A methionine, its flexible and greasy side chain set in a loop between two short helices, marks one face of our target, a BamE (outer membrane protein assembly factor) domain-containing protein from Pseudomonas. The binder is a nanobody, and each variant of it is built on the best design so far and compared with that design. All structures and outcomes here are computed, and none has been tested at the bench.

The target sequence: MSRLSFLGAGVLGCVAACTNLSSTYRDEPLVAQVHKGMSIEQVRQIGGEPLRTSPRNVSPGSCDDYRLSGVQPYHVAFDADGRVAARGFINCEAFERADYQRLHPVREGGY

The starting nanobody: EVQLVESGGGVVQPGGSLRLSCVASRITVSSNGMAWYRQTPGNQRDWLATIIRDGSTYYADSVKGRFTVSRDNAKNTVYLQMNSLRPEDTALYYCRDNTSGYWGQGTLVTVSS

Predicted structure:
Amino acid sequence: MSRLSFLGAGVLGCVAACTNLSSTYRDEPLVAQVHKGMSIEQVRQIGGEPLRTSPRNVSPGSCDDYRLSGVQPYHVAFDADGRVAARGFINCEAFERADYQRLHPVREGGY
Amino acid sequence: EVQLVESGGGVVQPGGSLRLSCVASRITVSSNGMAWYRQTPGNQRDWLATIIRDGSTYYADSVKGRFTVSRDNAKNTVYLQMNSLRPEDTALYYCRDNTSGYWGQGTLVTVSS
Repeated sequence: MSRLSFLGAGVLGCVAACTNLSSTYRDEPLVAQVHKGMSIEQVRQIGGEPLRTSPRNVSPGSCDDYRLSGVQPYHVAFDADGRVAARGFINCEAFERADYQRLHPVREGGY
Repeated sequence: EVQLVESGGGVVQPGGSLRLSCVASRITVSSNGMAWYRQTPGNQRDWLATIIRDGSTYYADSVKGRFTVSRDNAKNTVYLQMNSLRPEDTALYYCRDNTSGYWGQGTLVTVSS
């Protein structure tokens, strides 16, 4: 089964591919086994060492970058207590942008 | 190289029970995240249960309350106790070491009258 790639898709045209990614990567341990509330150590026992860990700047905590099957970006984000708060089929950089937009929606004149 | 050998599969009637075993070599099961999956023909493997180093266990909703993962560190073995078996539990059952990514060869469970 061919993997759908986020490369070249950017924000545009990704919606249908994103809904199919859970199916495509269903047996990946990070997709199958990681749940909200797990600790950083528990996640590392499930999915191994991340490619990179970054501080979260919009919300407190950290974010781990993975690459599923060597090709598909995947993030696991942790809260200030080191517990899984979010995960998904984008890298940590894209997750930070989405987190910022969620907390600062586009508004006329807003601060 | 890591080797995982599943056993304990067989034919059982609906409502019955089986215990699967996964004997590991070249790893220590108590130090790793160990998981059980199953697969039917033409489908991807479905995750069922995981046991991690501190002894915590996690289950897919489809088996929660019916299946139990455990381990025996002295025998370097992970178990899957399957109770209240249903025909939809018919599958090839795999053990996985999450740390190395290695899969066993599988053991077949058939639930039929």

Residues are numbered sequentially along each chain, not by an antibody scheme. The starting design has no reliably predicted position on the target.

What happens with Arg53Tyr and Asp54Pro in the binder's CDR2 loop, plus Asn98Asp in CDR3? The variant ranks lower. It fails to dock convincingly, as the start does, so there are no trustworthy contacts to explain the drop.

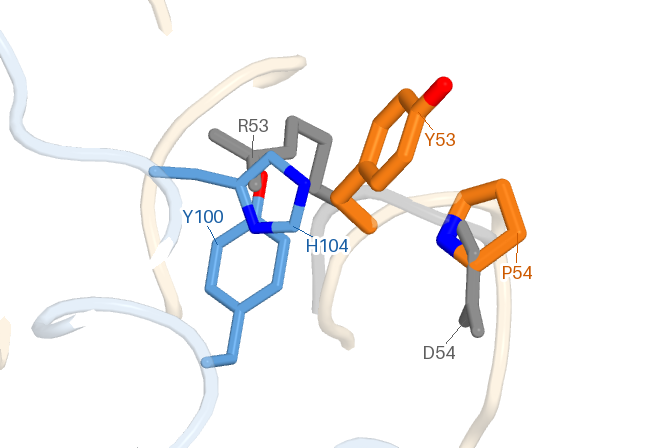
Arg53Tyr and Asp54Pro near target Tyr100 and His104, with the old binder laid onto the new pose; old side chains are gray, new ones orange and target residues blue. Each close-up shows one of several predicted models, with close polar atoms joined by dashes; the text counts only contacts that most of the models share.

How about Gly33Asn in CDR1, with Arg53Thr and Tyr58Ser in CDR2? Predicted affinity falls. The placement is still uncertain, and the three small polar replacements cannot be judged separately.

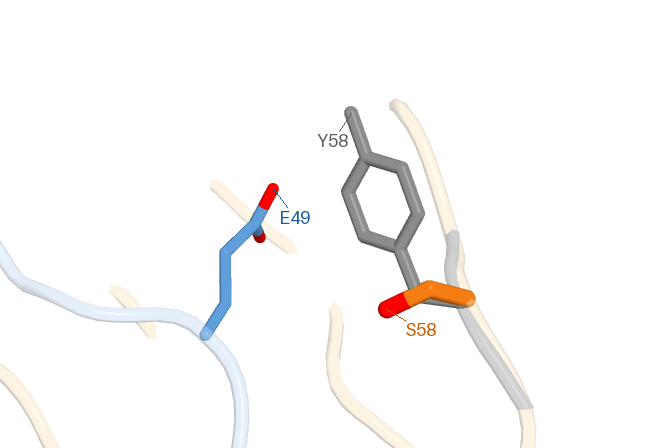
Tyr58Ser near target Glu49, with the old binder laid onto the new pose.

What does Asn98Phe do alone? It ranks lower than the start. An aromatic ring at this CDR3 position leaves the docking unresolved.

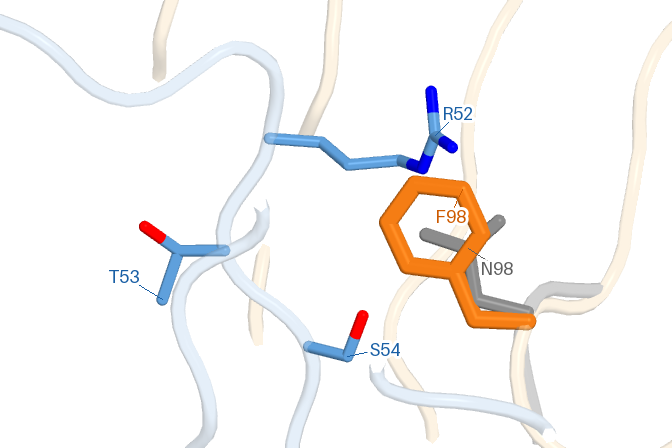
Asn98Phe near target Arg52, Thr53 and Ser54, with the old binder laid onto the new pose.

And Thr99Ile, one residue along? Predicted affinity rises sharply, and this becomes the best design so far. The nanobody now has a credible pose, with Ile99 against the target's Gly47. Glycine leaves its backbone exposed for a hydrophobic side chain to cover, though so small a contact hardly explains so large a gain.

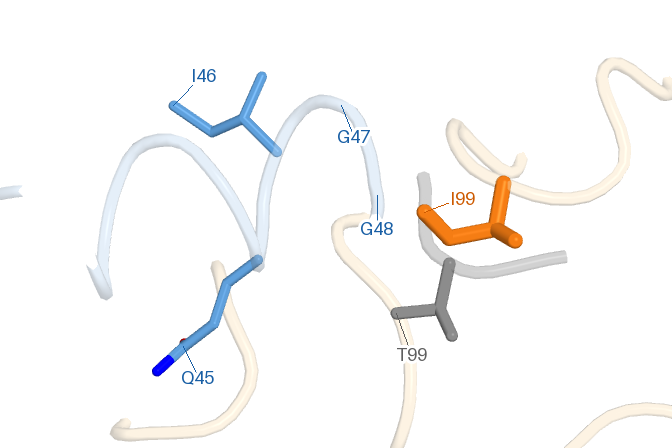
Thr99Ile with target Gln45, Ile46, Gly47 and Gly48.

What comes of Tyr58Phe, which removes a hydroxyl from CDR2? The variant ranks higher and is carried forward. Tyr58 lies against the target's Met38 and hydrogen-bonds to its Gln42, whereas Phe58 rests against both. The binder's Asn98 also gains a hydrogen bond to the backbone of target Ile46. Methionine pairs well with aromatic rings, and the plain ring may settle more closely.

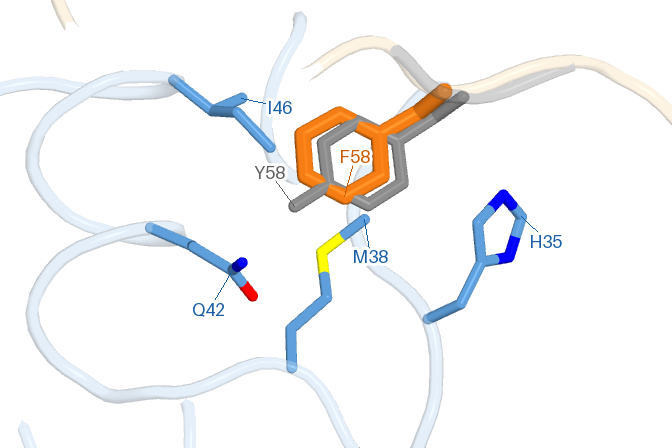
Tyr58Phe with target His35, Met38, Gln42 and Ile46.

How do Ser31Thr in CDR1, Arg53Lys and Ile99Thr fare together? They rank far lower. Lys53 keeps arginine's salt bridge to target Glu41 and its backbone hydrogen bond to target Gln45, but no longer packs against that glutamine. Thr31 only grazes Gln45, and Thr99 has no lasting contact. The pose shifts, costing the binder's framework Tyr37 its contacts with target Asp27 and Ala32.

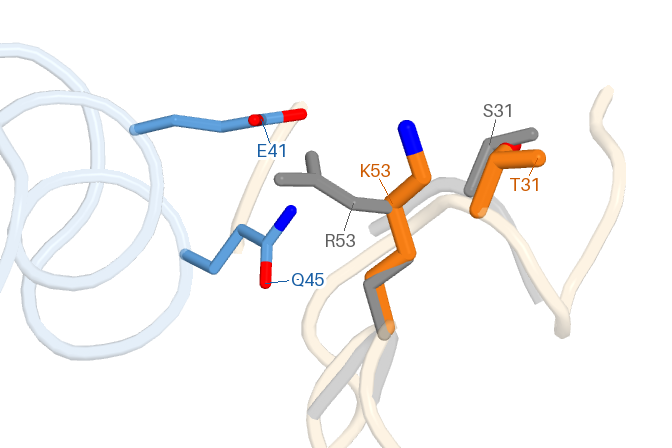
Arg53Lys and Ser31Thr with target Glu41 and Gln45, the old binder laid onto the new pose.

What about Ile99Thr by itself? Predicted affinity falls steeply. Ile99 only brushes the target's Ile46, Gly47 and Gly48, yet without it the binder's framework Arg45 loses target Arg26 and Asp27, and its Trp47 loses target His35. In this design, the isoleucine seems to steady the whole pose.

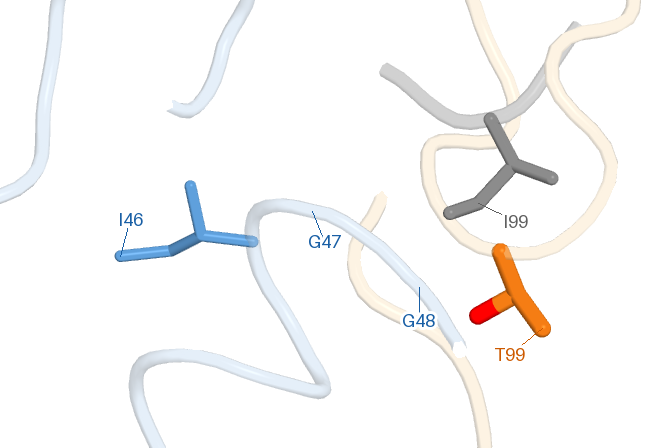
Ile99Thr with target Ile46, Gly47 and Gly48.

Where does Phe58Leu lead when joined by Arg96Thr and Ile99Leu in CDR3? The variant ranks much lower. Leu58 keeps target Met38 but trades Gln42 for Ile46, and Leu99 lies against target Gly47. Thr96 loses arginine's hydrogen bond to the backbone of target Asp27, and framework contacts with target Arg26 and His35 go too. Any of the three substitutions could contribute.

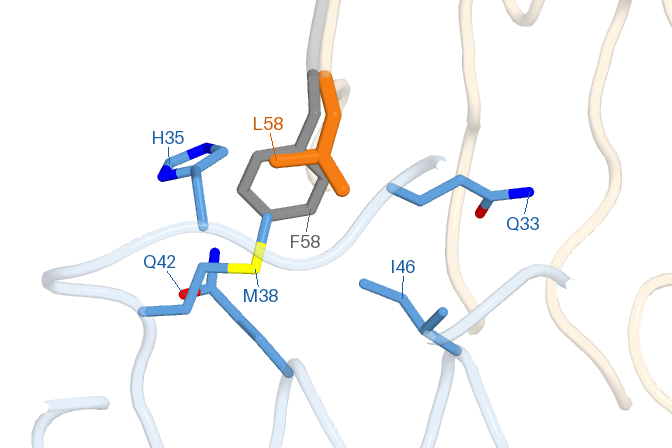
Phe58Leu with target Gln33, His35, Met38, Gln42 and Ile46.

What if Asn32Ser in CDR1 comes with Arg96Tyr and Ile99Thr? Predicted affinity rises, and all three stay in the best design so far. Tyr96 exchanges the hydrogen bond to target Asp27 for packing against target Pro29, and the binder's Asp54 gains a hydrogen bond to target Gln45. Neither Ser32 nor Thr99 holds a contact. Aromatic rings sit well on proline, which could explain why the isoleucine is now dispensable, but no variant isolates Tyr96.

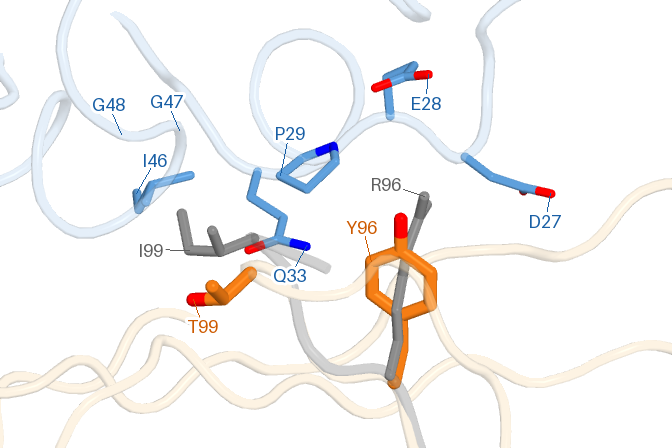
Arg96Tyr and Ile99Thr with target Asp27, Glu28, Pro29, Gln33 and Ile46 to Gly48.

What is the effect of Gly33Asp in CDR1? It ranks far lower. The binder's Gly33 just reaches target Gln45, while Asp33 has no stable partner and the nanobody docks differently. The original arrangement probably lacks room for a charged side chain here.

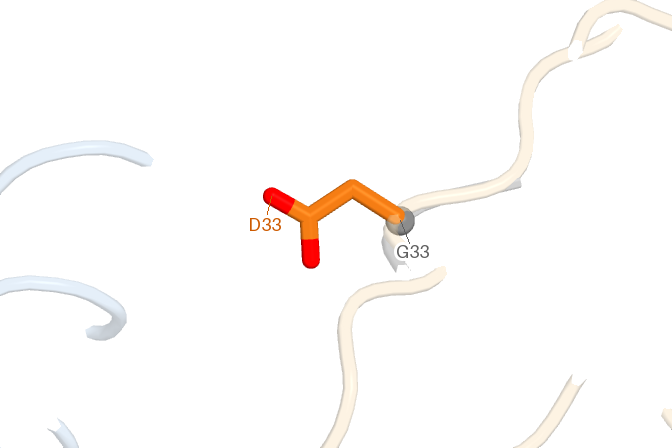
Gly33Asp, with the old binder laid onto the new pose and no target residue near enough to draw.

How does Phe58Ser compare? Predicted affinity falls. The ring covers target Met38 and Gln42, but serine scarcely reaches the methionine, so the likely cost is lost packing.

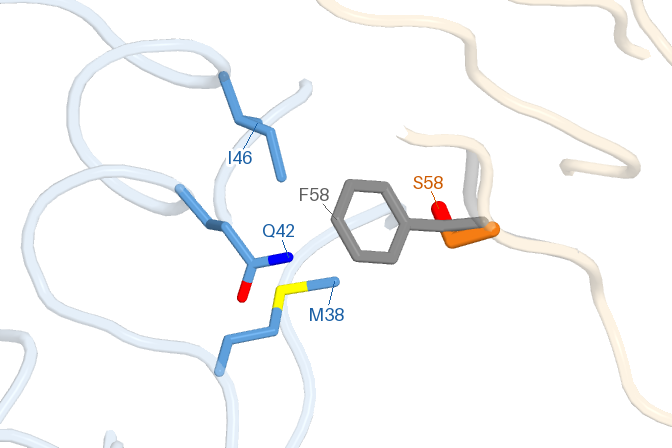
Phe58Ser with target Met38, Gln42 and Ile46.

What do Ser31Thr, Ser32Arg and Arg53Pro do as a set? The ranking hardly moves, and they are not kept. Binder positions 31 and 32 stay clear of the target. Pro53 still rests against target Gln45 but loses the backbone hydrogen bond to it and the salt bridge to target Glu41. The binder's Ile52 and Phe58 both pick up target Ile46, perhaps in compensation.

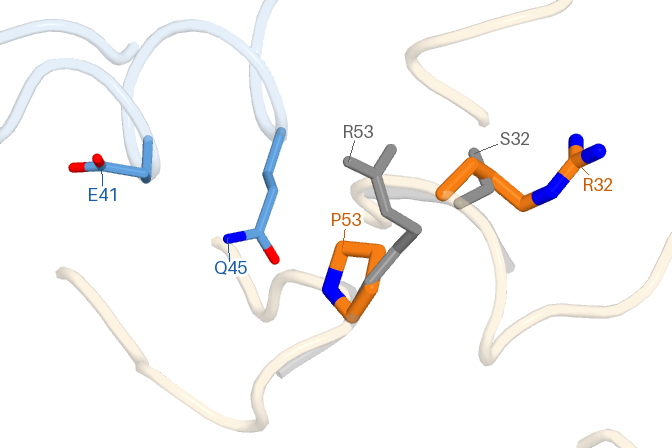
Arg53Pro and Ser32Arg with target Glu41 and Gln45.

What follows from Thr50Leu in CDR2? Predicted affinity drops steeply. Thr50 both hydrogen-bonds to and packs against the target's Gln33, and with leucine the nanobody no longer docks reliably. A larger side chain with no hydroxyl may crowd that glutamine while denying it a partner.

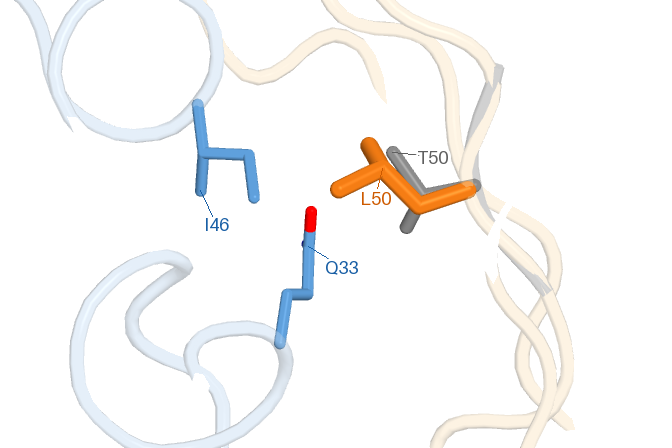
Thr50Leu with target Gln33 and Ile46, the variant laid onto the earlier design's pose.

How does Phe58Leu do without other substitutions? It ranks lower. Leucine again touches target Met38 and Ile46 in place of Met38 and Gln42, and the binder's framework Gln44 swaps a hydrogen bond to target Ser23 for simple packing. Being hydrophobic is apparently not enough at position 58, where a flat ring seems the better fit.

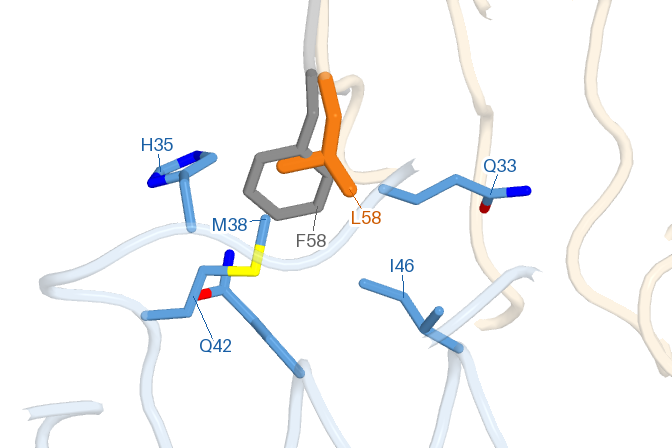
Phe58Leu with target Gln33, His35, Met38, Gln42 and Ile46.

And Ala35Leu in CDR1, combined with Ser56Arg in CDR2 and Tyr96Phe? Predicted affinity falls a long way, and no dependable pose remains. Beforehand, Ala35 lightly touches target Gln33, Ser56 skims target Gln42, and Tyr96 lies on target Pro29. Extra bulk at the two small positions could obstruct the fit, though the lost hydroxyl at 96 cannot be ruled out.

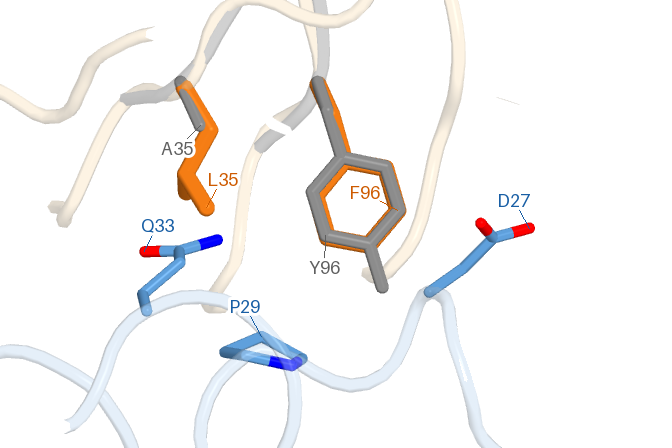
Tyr96Phe and Ala35Leu with target Asp27, Pro29 and Gln33, the variant laid onto the earlier design's pose.

What does Arg53Leu change? Predicted affinity stays about level, and arginine is retained. Leucine keeps the packing and backbone hydrogen bond with target Gln45, while the salt bridge to target Glu41 disappears, as does one hydrogen bond from the binder's Asp54 to Gln45. As with proline, this suggests that the salt bridge adds little, perhaps because water competes for it.

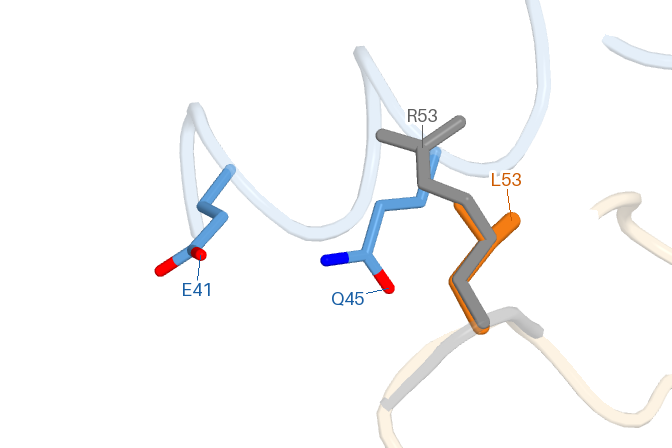
Arg53Leu with target Glu41 and Gln45.

What happens with Ile52Glu in CDR2, alongside Arg53Lys and Tyr96Asn? The variant ranks far lower and cannot be placed with confidence. It replaces the isoleucine lying on target Gln42 and Gln45, the arginine at target Glu41 and Gln45, and the ring on target Pro29. Losing two nonpolar contacts and bringing a negative charge near Glu41 are plausible causes, but their effects cannot be separated.

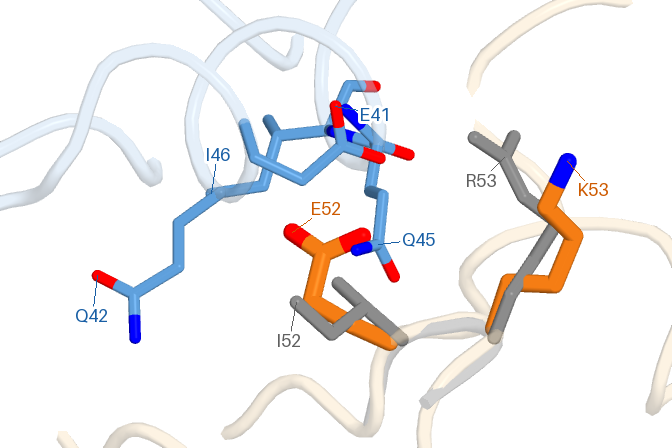
Ile52Glu and Arg53Lys with target Glu41, Gln42, Gln45 and Ile46, the variant laid onto the earlier design's pose.

The best design overall carries Asn32Ser, Tyr58Phe and Arg96Tyr, with position 99 back at its original threonine. It ranks far higher than the start and has a confidently predicted interface.

Its sequence: EVQLVESGGGVVQPGGSLRLSCVASRITVSSSGMAWYRQTPGNQRDWLATIIRDGSTFYADSVKGRFTVSRDNAKNTVYLQMNSLRPEDTALYYCYDNTSGYWGQGTLVTVSS

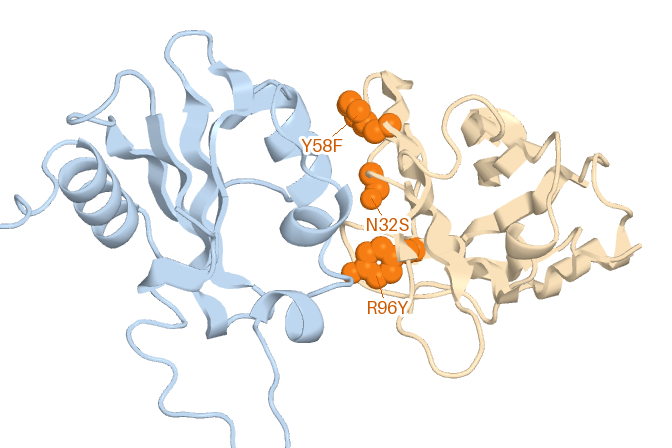
The final complex, with the target pale blue, the binder pale orange and side chains that differ from the start as orange spheres.

So what does this target want? The predictions favor nonpolar packing around a hydrogen-bonded center. At binder position 58, phenylalanine over target Met38 and Gln42 does better than tyrosine, leucine or serine. Tyrosine at 96 covers target Pro29, although its benefit appears only alongside other substitutions. With arginine at 96, isoleucine is strongly preferred to threonine at 99. Target Gln33 takes hydrogen bonds from the binder's Tyr37, Thr50 and Asn98, and a small polar side chain is favored at 50.

The binder's Ile52, Arg53 and Asp54 gather around target Gln45, where position 53 appears to need packing more than charge. The nanobody's framework supplies the rest, untested by substitution: Gln44 bonds to target Ser23, Arg45 and Asp46 form salt bridges with target Asp27 and Arg26, Trp47 covers target Ala32, Gln33 and His35, and Trp103 rests on target Asp27.

The predictions argue against aspartate in place of the binder's Gly33, leucine at 50 and loss of the ring at 58. More tentatively, since these changes come only in combinations, they discourage bulk at 35 and 56 and a negative charge at 52.